# Mutating a minibinder against an Anaerovibrio slackiae protein

The target is a nucleotidyltransferase domain-containing protein from Anaerovibrio slackiae.

Target sequence: MPDYRSIMDKYIYKLQEIYGSKMKAVILYGSYARGDYTAESDIDIMLLVDMPDKEISKLFAKTSDMTYDFNFDNHIDISLIVKDINQFYKWVMVHPFYQNVQKEGVVLYGAA

Starting binder: MDEEIKEIIDYAIRRLERLLPRFKDDKEAREVIEKLLKIFEYFAKKGPDNVSVVFSSIEKIGKNSKNNSKVRRIVRAAKRFIKEIESVEYD

Backbone model:
Amino acid sequence: MPDYRSIMDKYIYKLQEIYGSKMKAVILYGSYARGDYTAESDIDIMLLVDMPDKEISKLFAKTSDMTYDFNFDNHIDISLIVKDINQFYKWVMVHPFYQNVQKEGVVLYGAA
Amino acid sequence: MDEEIKEIIDYAIRRLERLLPRFKDDKEAREVIEKLLKIFEYFAKKGPDNVSVVFSSIEKIGKNSKNNSKVRRIVRAAKRFIKEIESVEYD
């Protein structure tokens, strides 16, 4: 796992180039967070940003292009979901997917 | 259909179309991309209520092409679009 941590640091840096100060958290979830991943498993990442869904949508193509190129260039399979941090915390009490991310998630990056 | 979901589906279609020239010498990869395009076009027409059918169709393509690592990665990328759509449905 040391090798994917180095690759993840590079990926987080590229996310920061896109989102800047709006980037609030990068959370690992799914099989990598639980420890039951295989070589065929995606690395499931949630990026929490301080911006409304409309602004996230404007950056969707840029973020997706970066992630697909990064995956291809580094022979890795990152699955990214970007969410408004305010919506995440607003709905986490009732939203099963957000509850799972909060419960099992491992924080890879957190802004002060 | 939710505009954000439509945006993801439209992007998936455009991304898959951009991949075709990169696989000129790989007939299996091109056939897989063309099948995936048909699936996402169907998804765009029928809407998100069909997400499990769409995912199952993508899974079947992956199983039928297990000997081509490039195809497996294309199929995984297609599945990631489904995960993104599912995340919008829970907002």
């Amino acid at each position: 796992m040391p090798d994917y941590r180095s690759i993840m640091d590079k990926y987080i840096y590229k996310l920061q180039e896109i989102y800047g100060s709006k980037m609030k958290a990068v959370i690992l979830y799914g099989s990598y967070a639980r420890g039951d991943y295989t070589a065929e498993s995606d690395i499931d990442i949630m990026l929490l940003v301080d911006m409304p869904d409309k602004e996230i949508s404007k950056l969707f193509a840029k973020t997706s292009d970066m992630t697909y190129d990064f995956n291809f260039d580094n022979h890795i399979d990152i699955s990214l979901i970007v969410k408004d941090i305010n919506q995440f915390y607003k709905w986490v009490m009732v939203h099963p997917f957000y509850q799972n991310v909060q419960k099992e998630g491992v924080v890879l990056y957190g802004a002060a | 259909m939710d505009e954000e979901i439509k945006e993801i589906i439209d992007y998936a279609i455009r991304r898959l179309e951009r991949l075709l020239p990169r696989f000129k010498d790989d007939k299996e990869a091109r056939e897989v991309i063309e099948k995936l395009l048909k699936i996402f076009e169907y998804f765009a027409k029928k809407g998100p209520d069909n997400v499990s059918v769409v995912f199952s169709s993508i899974e079947k393509i992956g199983k039928n092409s297990k000997n081509n690592s490039k195809v497996r990665r294309i199929v995984r990328a297609a599945k990631r679009f489904i995960k993104e759509i599912e995340s919008v449905e829970y907002d």

All structures and binding outcomes here are computer predictions, not measurements.

## Candidate 1: E7V/E84N

The binder's Glu7, on helix 1, and Glu84, on helix 4, both just graze target Phe60. The variant's affinity is estimated to be far higher than that of the starting design, and it becomes the baseline.

Val7 now packs against that ring, while Asn84 makes only light contact. Removing two carboxylates from beside a hydrophobic surface probably helps, though their contributions cannot be separated.

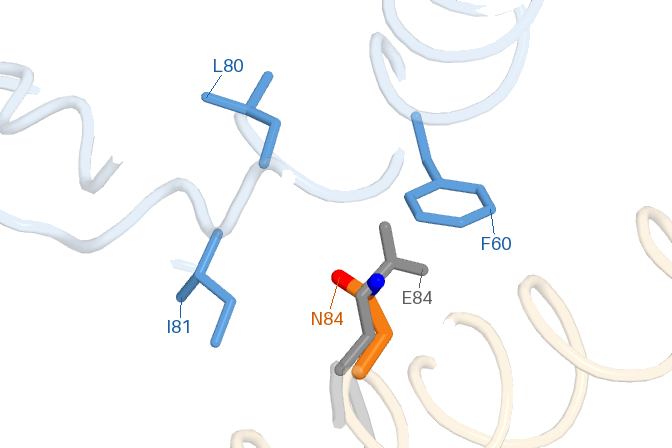
E84N beside target Phe60, Leu80 and Ile81, with the old side chain gray, the new one orange and target residues blue. These views use one predicted model apiece and draw its polar contacts as dashes; some don't hold up in repeat predictions, and the text doesn't count them.

## Candidate 2: R18H/R80K

Binder Arg18 forms a salt bridge with target Asp65, and binder Arg80 with target Asp42 and Asp77. In this variant, binding is predicted to be weaker than in the baseline.

Lys80 keeps both bridges, but His18 has no stable partner, and binder Arg15 also lets go of target Asp65. Poorer charge pairing along helix 1 may contribute.

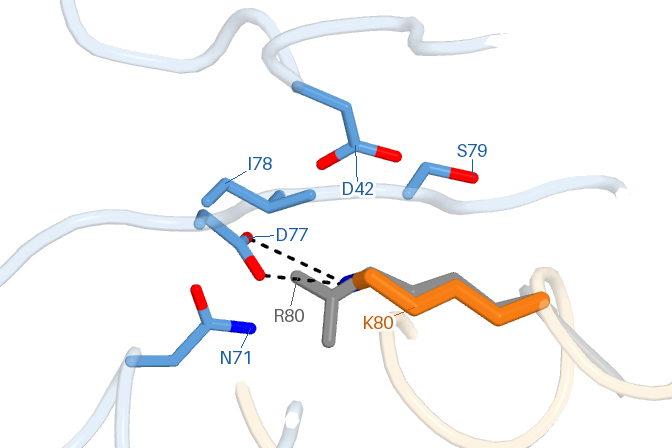
R80K with target Asp42, Asp77 and Ser79.

## Candidate 3: R73L/R76K/R80L/K83S

These four basic residues on binder helix 4 collectively pair with target Asp42, Asp44 and Asp77. It would seem that the mutations leave predicted affinity far lower.

The binder cannot be placed reliably, so there are no new contacts to read. Stripping three positive charges from opposite an acidic patch is a plausible cause.

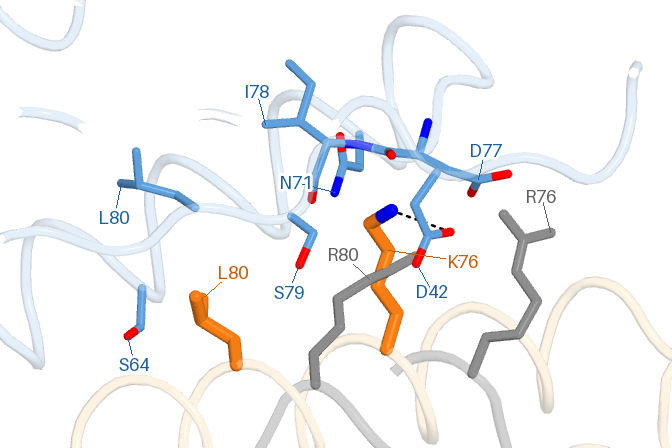
R76K and R80L near target Asp42, Asp77 and Ser79.

## Candidate 4: Y11R/S87I

Binder Tyr11 lies across target Phe60, Ala61, Ser64 and Asp65, hydrogen bonding to the last. Binder Ser87 touches target Ile81 and makes a backbone hydrogen bond to target Lys83. Affinity is estimated to fall far below the baseline's.

No dependable arrangement of the complex emerges. I suspect arginine is a poor replacement for the broad aromatic ring, but a branched isoleucine could also crowd its site.

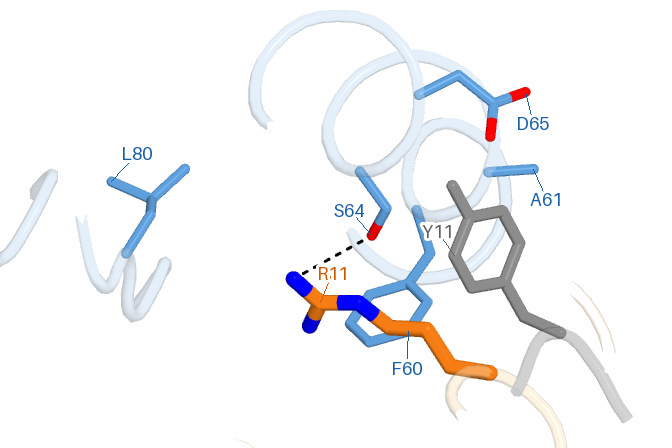
Y11R among target Phe60, Ala61, Ser64 and Asp65.

## Candidate 5: R72E/R76D

Binder Arg72 pairs with target Glu40, while binder Arg76 holds that residue's backbone and bridges target Asp42 and Asp77. In this variant, the modelled association is much weaker than the baseline's.

Neither new residue keeps a steady contact. Both put negative charge opposite a cluster of carboxylates, so repulsion is the natural reading.

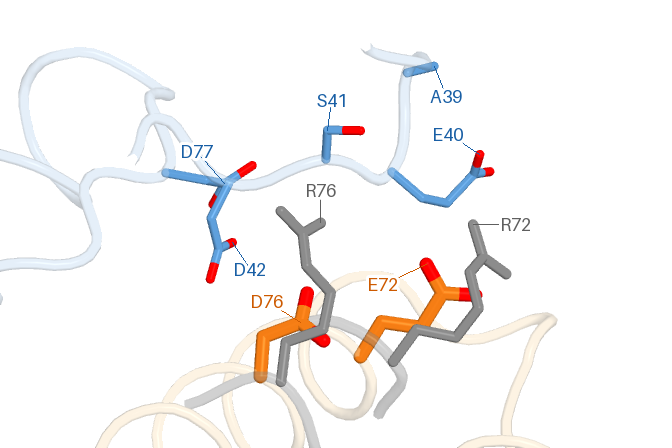
R76D and R72E opposite target Glu40, Asp42 and Asp77.

## Candidate 6: V7A/R22I/R73D/R80T

Binder Val7 rests on target Phe60, binder Arg22 hydrogen bonds to target Tyr68, and binder Arg73 and Arg80 share target Asp77. These mutations appear to leave computed affinity much lower.

Thr80 hydrogen bonds to target Ser79, Ala7 scarcely reaches the target, and Ile22 and Asp73 disengage. Lost packing and a less positive helix 4 probably compound each other.

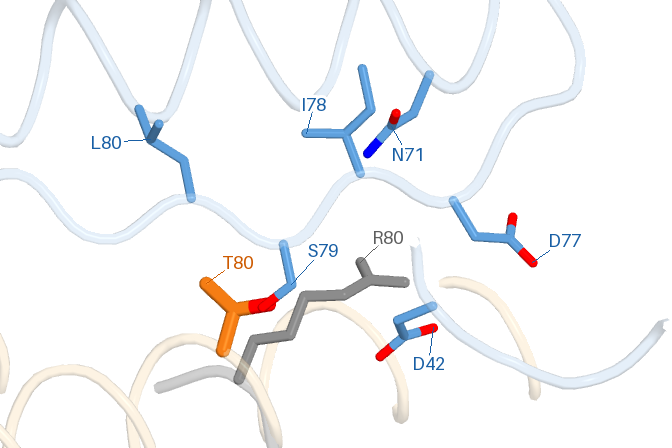
R80T beside target Asp42, Asp77 and Ser79.

## Candidate 7: E4M/V75I/F81L/Y90M

Binder Glu4 skims target Asp53, Lys54 and Ser57, and binder Tyr90 rests on target His95. The binder's Val75 and Phe81 have no steady partners. Affinity is estimated to be higher than the baseline's, and all four mutations carry forward.

Met4 packs against target Ile56 and Ser57, Leu81 against target Phe60, and Met90 against target Phe97; Ile75 stays out of contact. Wider hydrophobic coverage likely explains the gain, perhaps helped by removing an acid near target Asp53.

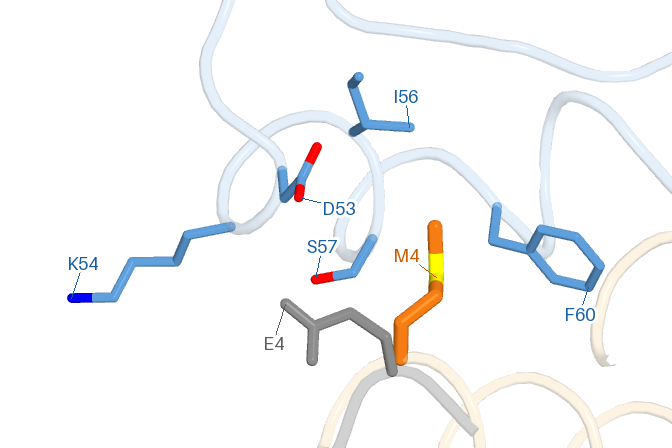
E4M alongside target Asp53, Ile56 and Ser57.

## Candidate 8: M4F/L19R/R76E/R80K

Binder Met4 sits on target Ile56 and Ser57, binder Leu19 brushes target Tyr68, and both arginines bridge target Asp42 and Asp77. In this variant, binding is predicted to be far weaker than in the baseline.

The binder's placement becomes uncertain. Glu76 facing the acidic patch is a likely culprit, echoing candidate 5, although it is not tested alone.

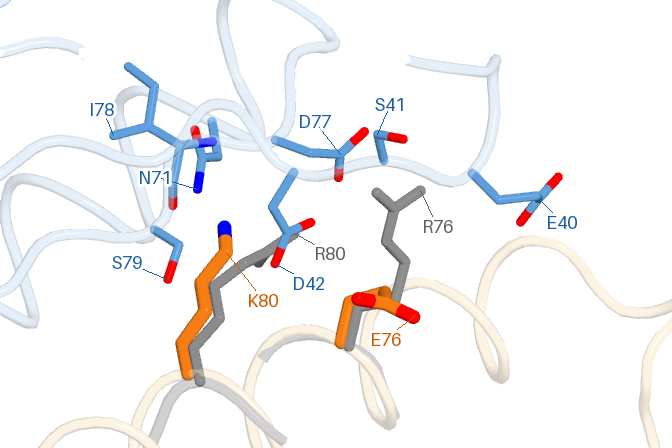
R80K and R76E, overlaid on the baseline's pose, near target Glu40, Asp42 and Asp77.

## Candidate 9: V7T/Y11F/R76H/K83R

Binder Val7 and Tyr11 cover target Phe60, with the tyrosine also hydrogen bonding to target Asp65. Binder Arg76 and Lys83 engage the acidic patch. It would seem that these mutations leave predicted affinity far lower.

Thr7 adds a hydrogen bond to target Ser57, and Phe11 still packs but loses the tyrosine's hydrogen bonds. His76 and Arg83 form no salt bridges. The missing hydroxyl may matter, though several polar contacts vanish together.

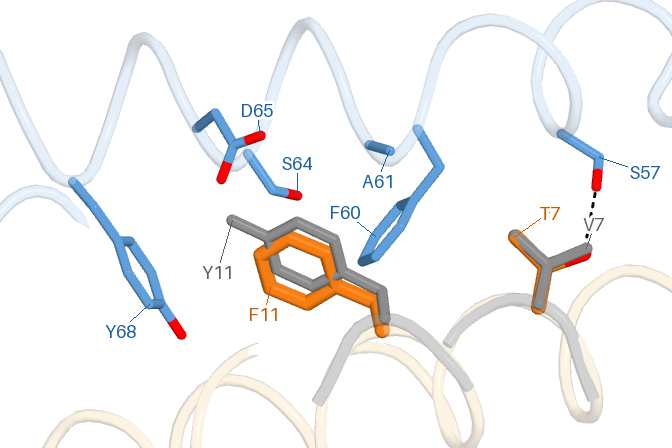
Y11F and V7T with target Ser57, Phe60, Asp65 and Tyr68.

## Candidate 10: R76K/S87A

Besides its salt bridges, binder Arg76 hydrogen bonds to the backbone of target Glu40 and Ser41. Binder Ser87 contacts target Ile81 and Lys83. The variant's estimated affinity is close to that of the baseline, which stays.

Lys76 keeps both bridges, and Ala87 keeps the packing and backbone hydrogen bond. The lost side-chain hydrogen bonds seem to be worth little.

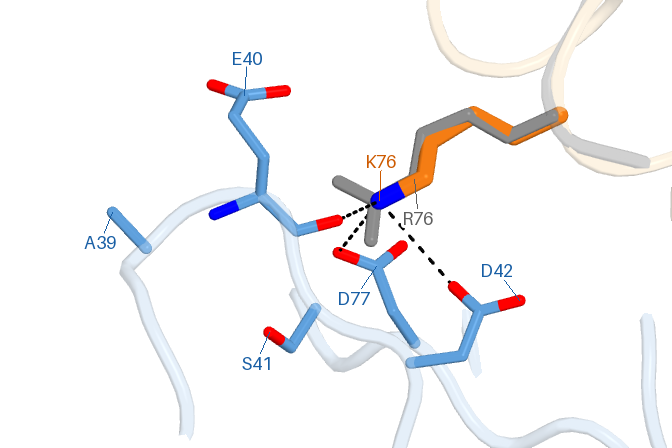
R76K near target Glu40, Ser41, Asp42 and Asp77.

## Candidate 11: R15K/R76K/R80I/M90A

Binder Arg15 bridges target Asp65 and Asp69, the other two arginines meet the acidic patch, and binder Met90 touches target Phe97. In this variant, modelled binding is about as strong as before, and the baseline stands.

Both lysines retain salt bridges, Ile80 packs against target Ser79, and the Ala90 backbone hydrogen bonds to target His95. The contacts do not explain why losing the Arg80 bridges is tolerated here.

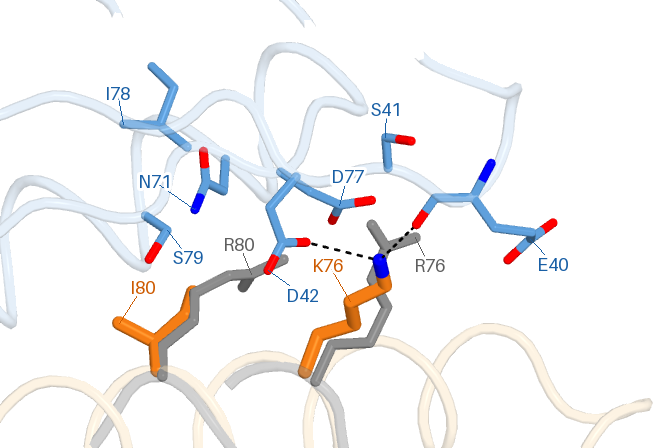
R76K and R80I beside target Asp42, Asp77 and Ser79.

## Candidate 12: R15V/K83L

Binder Arg15 leans on target Tyr68 while pairing with target Asp65 and Asp69, and binder Lys83 pairs with target Asp42 and Asp44. The mutations appear to leave predicted affinity lower.

Neither hydrophobic replacement finds a lasting contact, and binder Arg18 loses its bridge too. Leaving those target acids with fewer partners probably accounts for the drop.

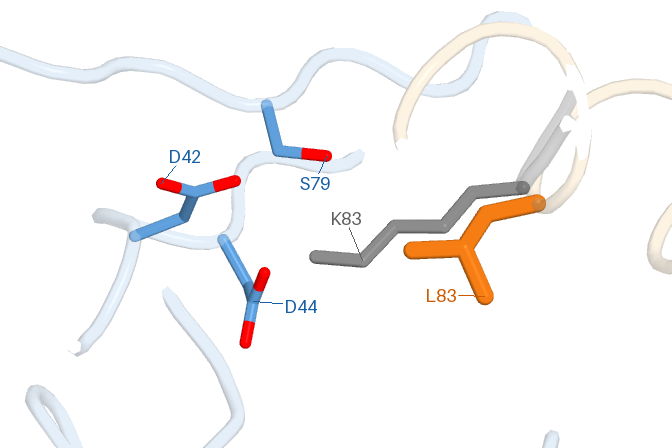
K83L opposite target Asp42, Asp44 and Ser79.

## Candidate 13: M4Q/R80Y

Binder Met4 covers target Ile56 and Ser57, while binder Arg80 supplements its bridges with a hydrogen bond to the backbone of target Ile78. Affinity is estimated to be lower than the baseline's.

Gln4 hydrogen bonds to target Asp53, and Tyr80 reaches target Ser64, Ser79 and Leu80. These contacts apparently do not repay the lost methionine packing and charge pairing.

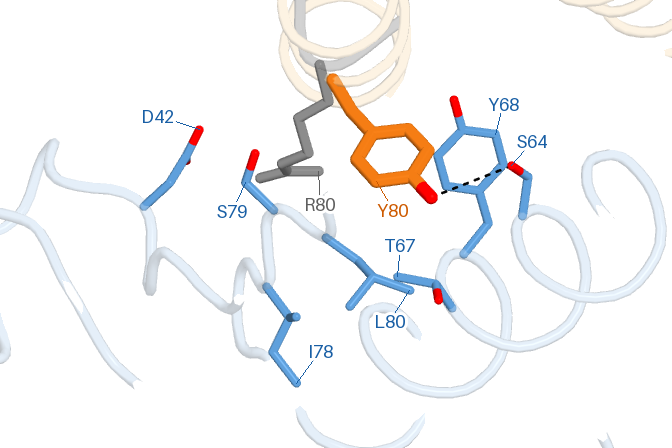
R80Y among target Asp42, Ser64, Ser79 and Leu80.

## Candidate 14: R80S/L81V

Binder Arg80 spans target Asp42 and Asp77, and its neighbor Leu81 touches target Phe60. In this variant, the association is predicted to be weaker than in the baseline.

Ser80 manages only a hydrogen bond to target Ser79, and Val81 loses contact. Both side chains look too short for their former partners.

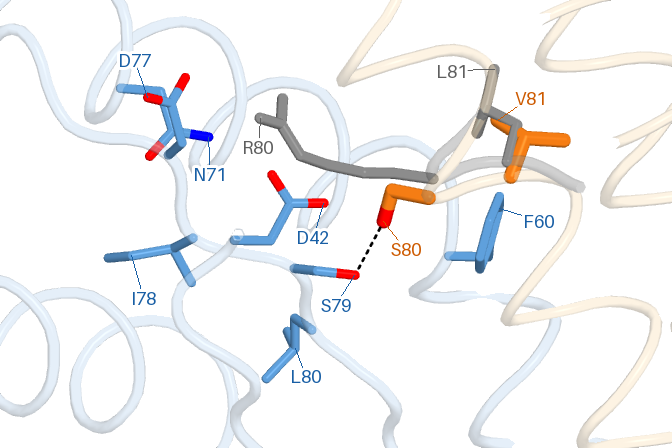
R80S and L81V with target Asp42, Phe60, Asp77 and Ser79.

## Candidate 15: R15K/E89K

Binder Arg15 contacts target Asp65, Tyr68 and Asp69, whereas binder Glu89 has no steady target partner. It would seem that the pair leaves predicted affinity higher, and this becomes the baseline.

Lys15 keeps the first two contacts but loses the third, and Lys89 makes none, so direct contacts do not explain the gain. A more positive binder may suit this acidic surface at longer range.

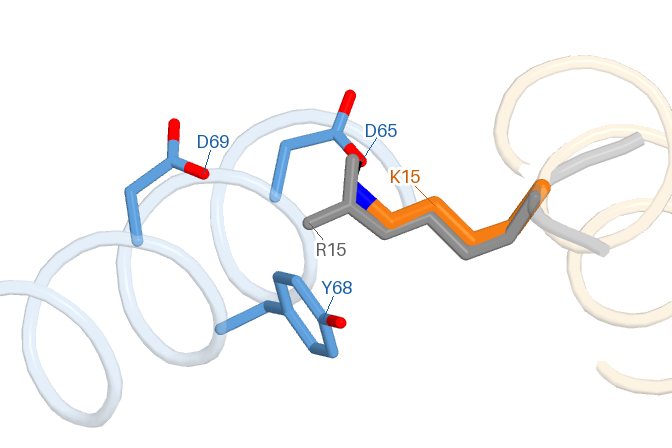
R15K beside target Asp65, Tyr68 and Asp69.

## Candidate 16: R80I/L81K

Binder Arg80 still bridges target Asp42 and Asp77, with binder Leu81 against target Phe60. The variant's affinity is estimated to be below the baseline's.

Ile80 touches only target Ser79, while Lys81 keeps the ring contact and hydrogen bonds to target Ser64. Since candidate 11 tolerates R80I, a charge beside the hydrophobic patch may be the problem, although the backgrounds differ.

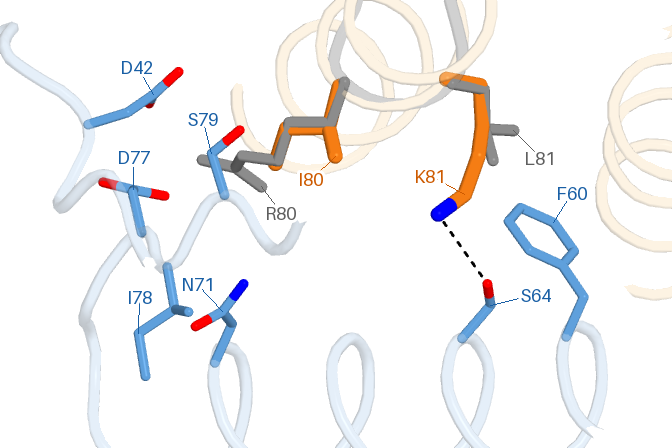
R80I and L81K near target Phe60, Ser64, Asp77 and Ser79.

## Candidate 17: M4F/R72K/R76K/S87A

Binder Met4 lies on target Ile56 and Ser57, and binder Ser87 on target Ile81. Binder Arg72 grazes target Ala39, and Arg76 engages the acidic patch. In this variant, computed binding is about as strong as in the baseline, which is retained.

Phe4 spreads onto target Asp53 and Phe60, but binder Val7 loses that ring, possibly an even trade. Lys72 has no steady partner, Lys76 bridges target Glu40 and Asp77, and Ala87 keeps its packing.

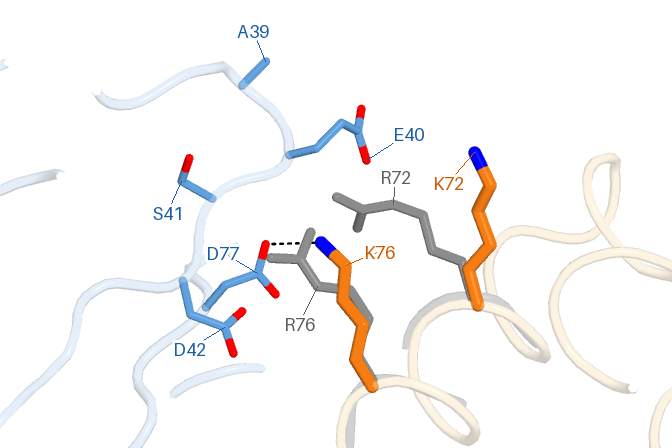
R76K and R72K with target Ala39, Glu40 and Asp77.

## Candidate 18: R76N/S87N

Binder Arg76 holds the target's Glu40 to Asp42 loop and Asp77, and binder Ser87 hydrogen bonds to target Lys83. The mutations seem to leave predicted affinity roughly where it was, and neither is kept.

Asn76 disengages, while Asn87 adds a hydrogen bond to target Tyr98. Either that compensates, or Arg76 contributes less than its contacts suggest.

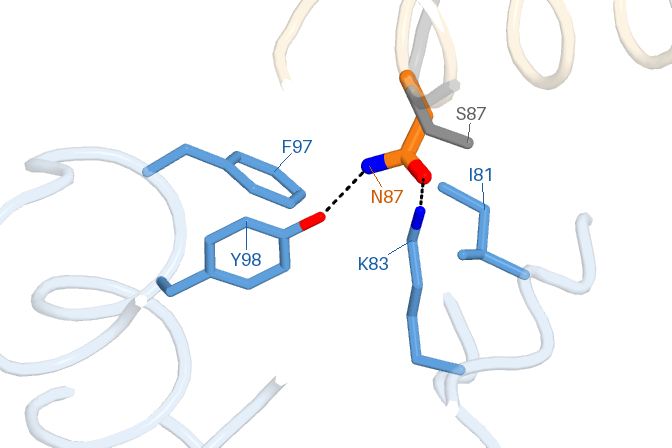
S87N among target Ile81, Lys83, Phe97 and Tyr98.

## Candidate 19: R76P/K83R

Binder Arg76 bridges target Asp42 and Asp77, and binder Lys83 bridges target Asp42 and Asp44. Affinity is estimated to be close to that of the baseline, which stays.

Neither replacement makes a steady contact, and proline usually strains a helix, so the contacts do not explain this tolerance. These bridges may be dispensable while binder Arg80 remains.

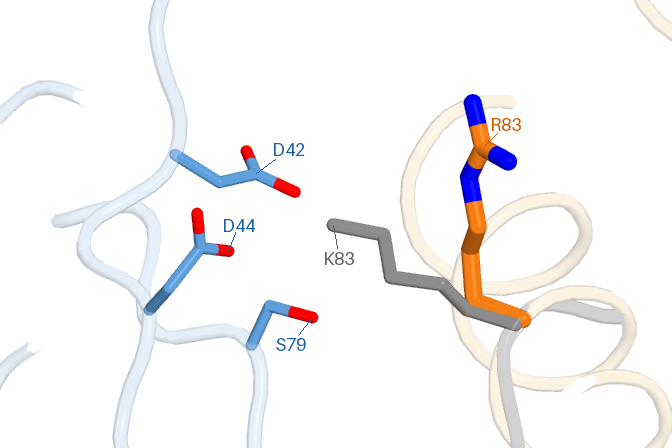
K83R near target Asp42, Asp44 and Ser79.

## What the predictions favor

The best design is candidate 15, which carries E4M/E7V/R15K/V75I/F81L/E84N/E89K/Y90M and is predicted to bind far better than the start, with a confidently modelled interface.

Final binder: MDEMIKVIIDYAIRKLERLLPRFKDDKEAREVIEKLLKIFEYFAKKGPDNVSVVFSSIEKIGKNSKNNSKVRRIIRAAKRLIKNIESVKMD

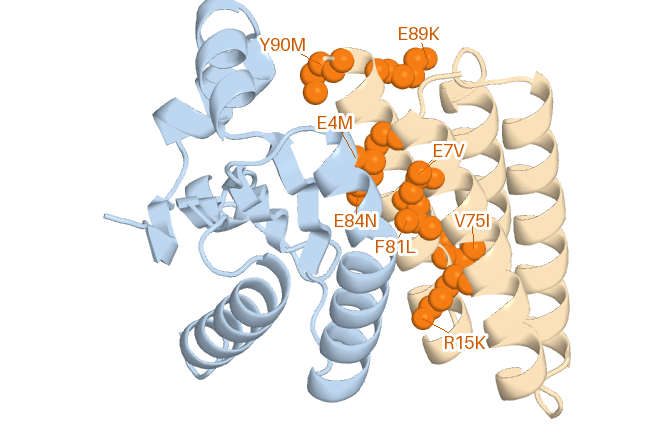
The final complex, with the target pale blue, the binder pale orange and side chains that differ from the start as orange spheres.

The predictions favor an uncharged, largely hydrophobic cover over target Phe60, supplied by binder Val7, Ile8, Tyr11, Leu81 and Asn84. Tyrosine suits position 11 because it can both pack and hydrogen bond to target Asp65. At the edges, nonpolar binder residues 4 and 90 reach target Ile56 and Phe97, while position 87 accepts serine, alanine or asparagine.

Around this core, they favor positive charge: binder Lys15 and Arg18 facing target Asp65, and binder Arg76, Arg80 and Lys83 facing the patch of target Asp42, Asp44 and Asp77. Arginine is the safest choice at 80, where all but one candidate replacing it loses ground. Position 76 can tolerate lysine and some neutral residues.

Because the mutations come in groups, individual assignments remain inferences. Still, the predictions argue against acids at binder positions 72, 73 and 76, charges beside target Phe60, replacing binder Tyr11, and stripping several basic residues from the interface at once.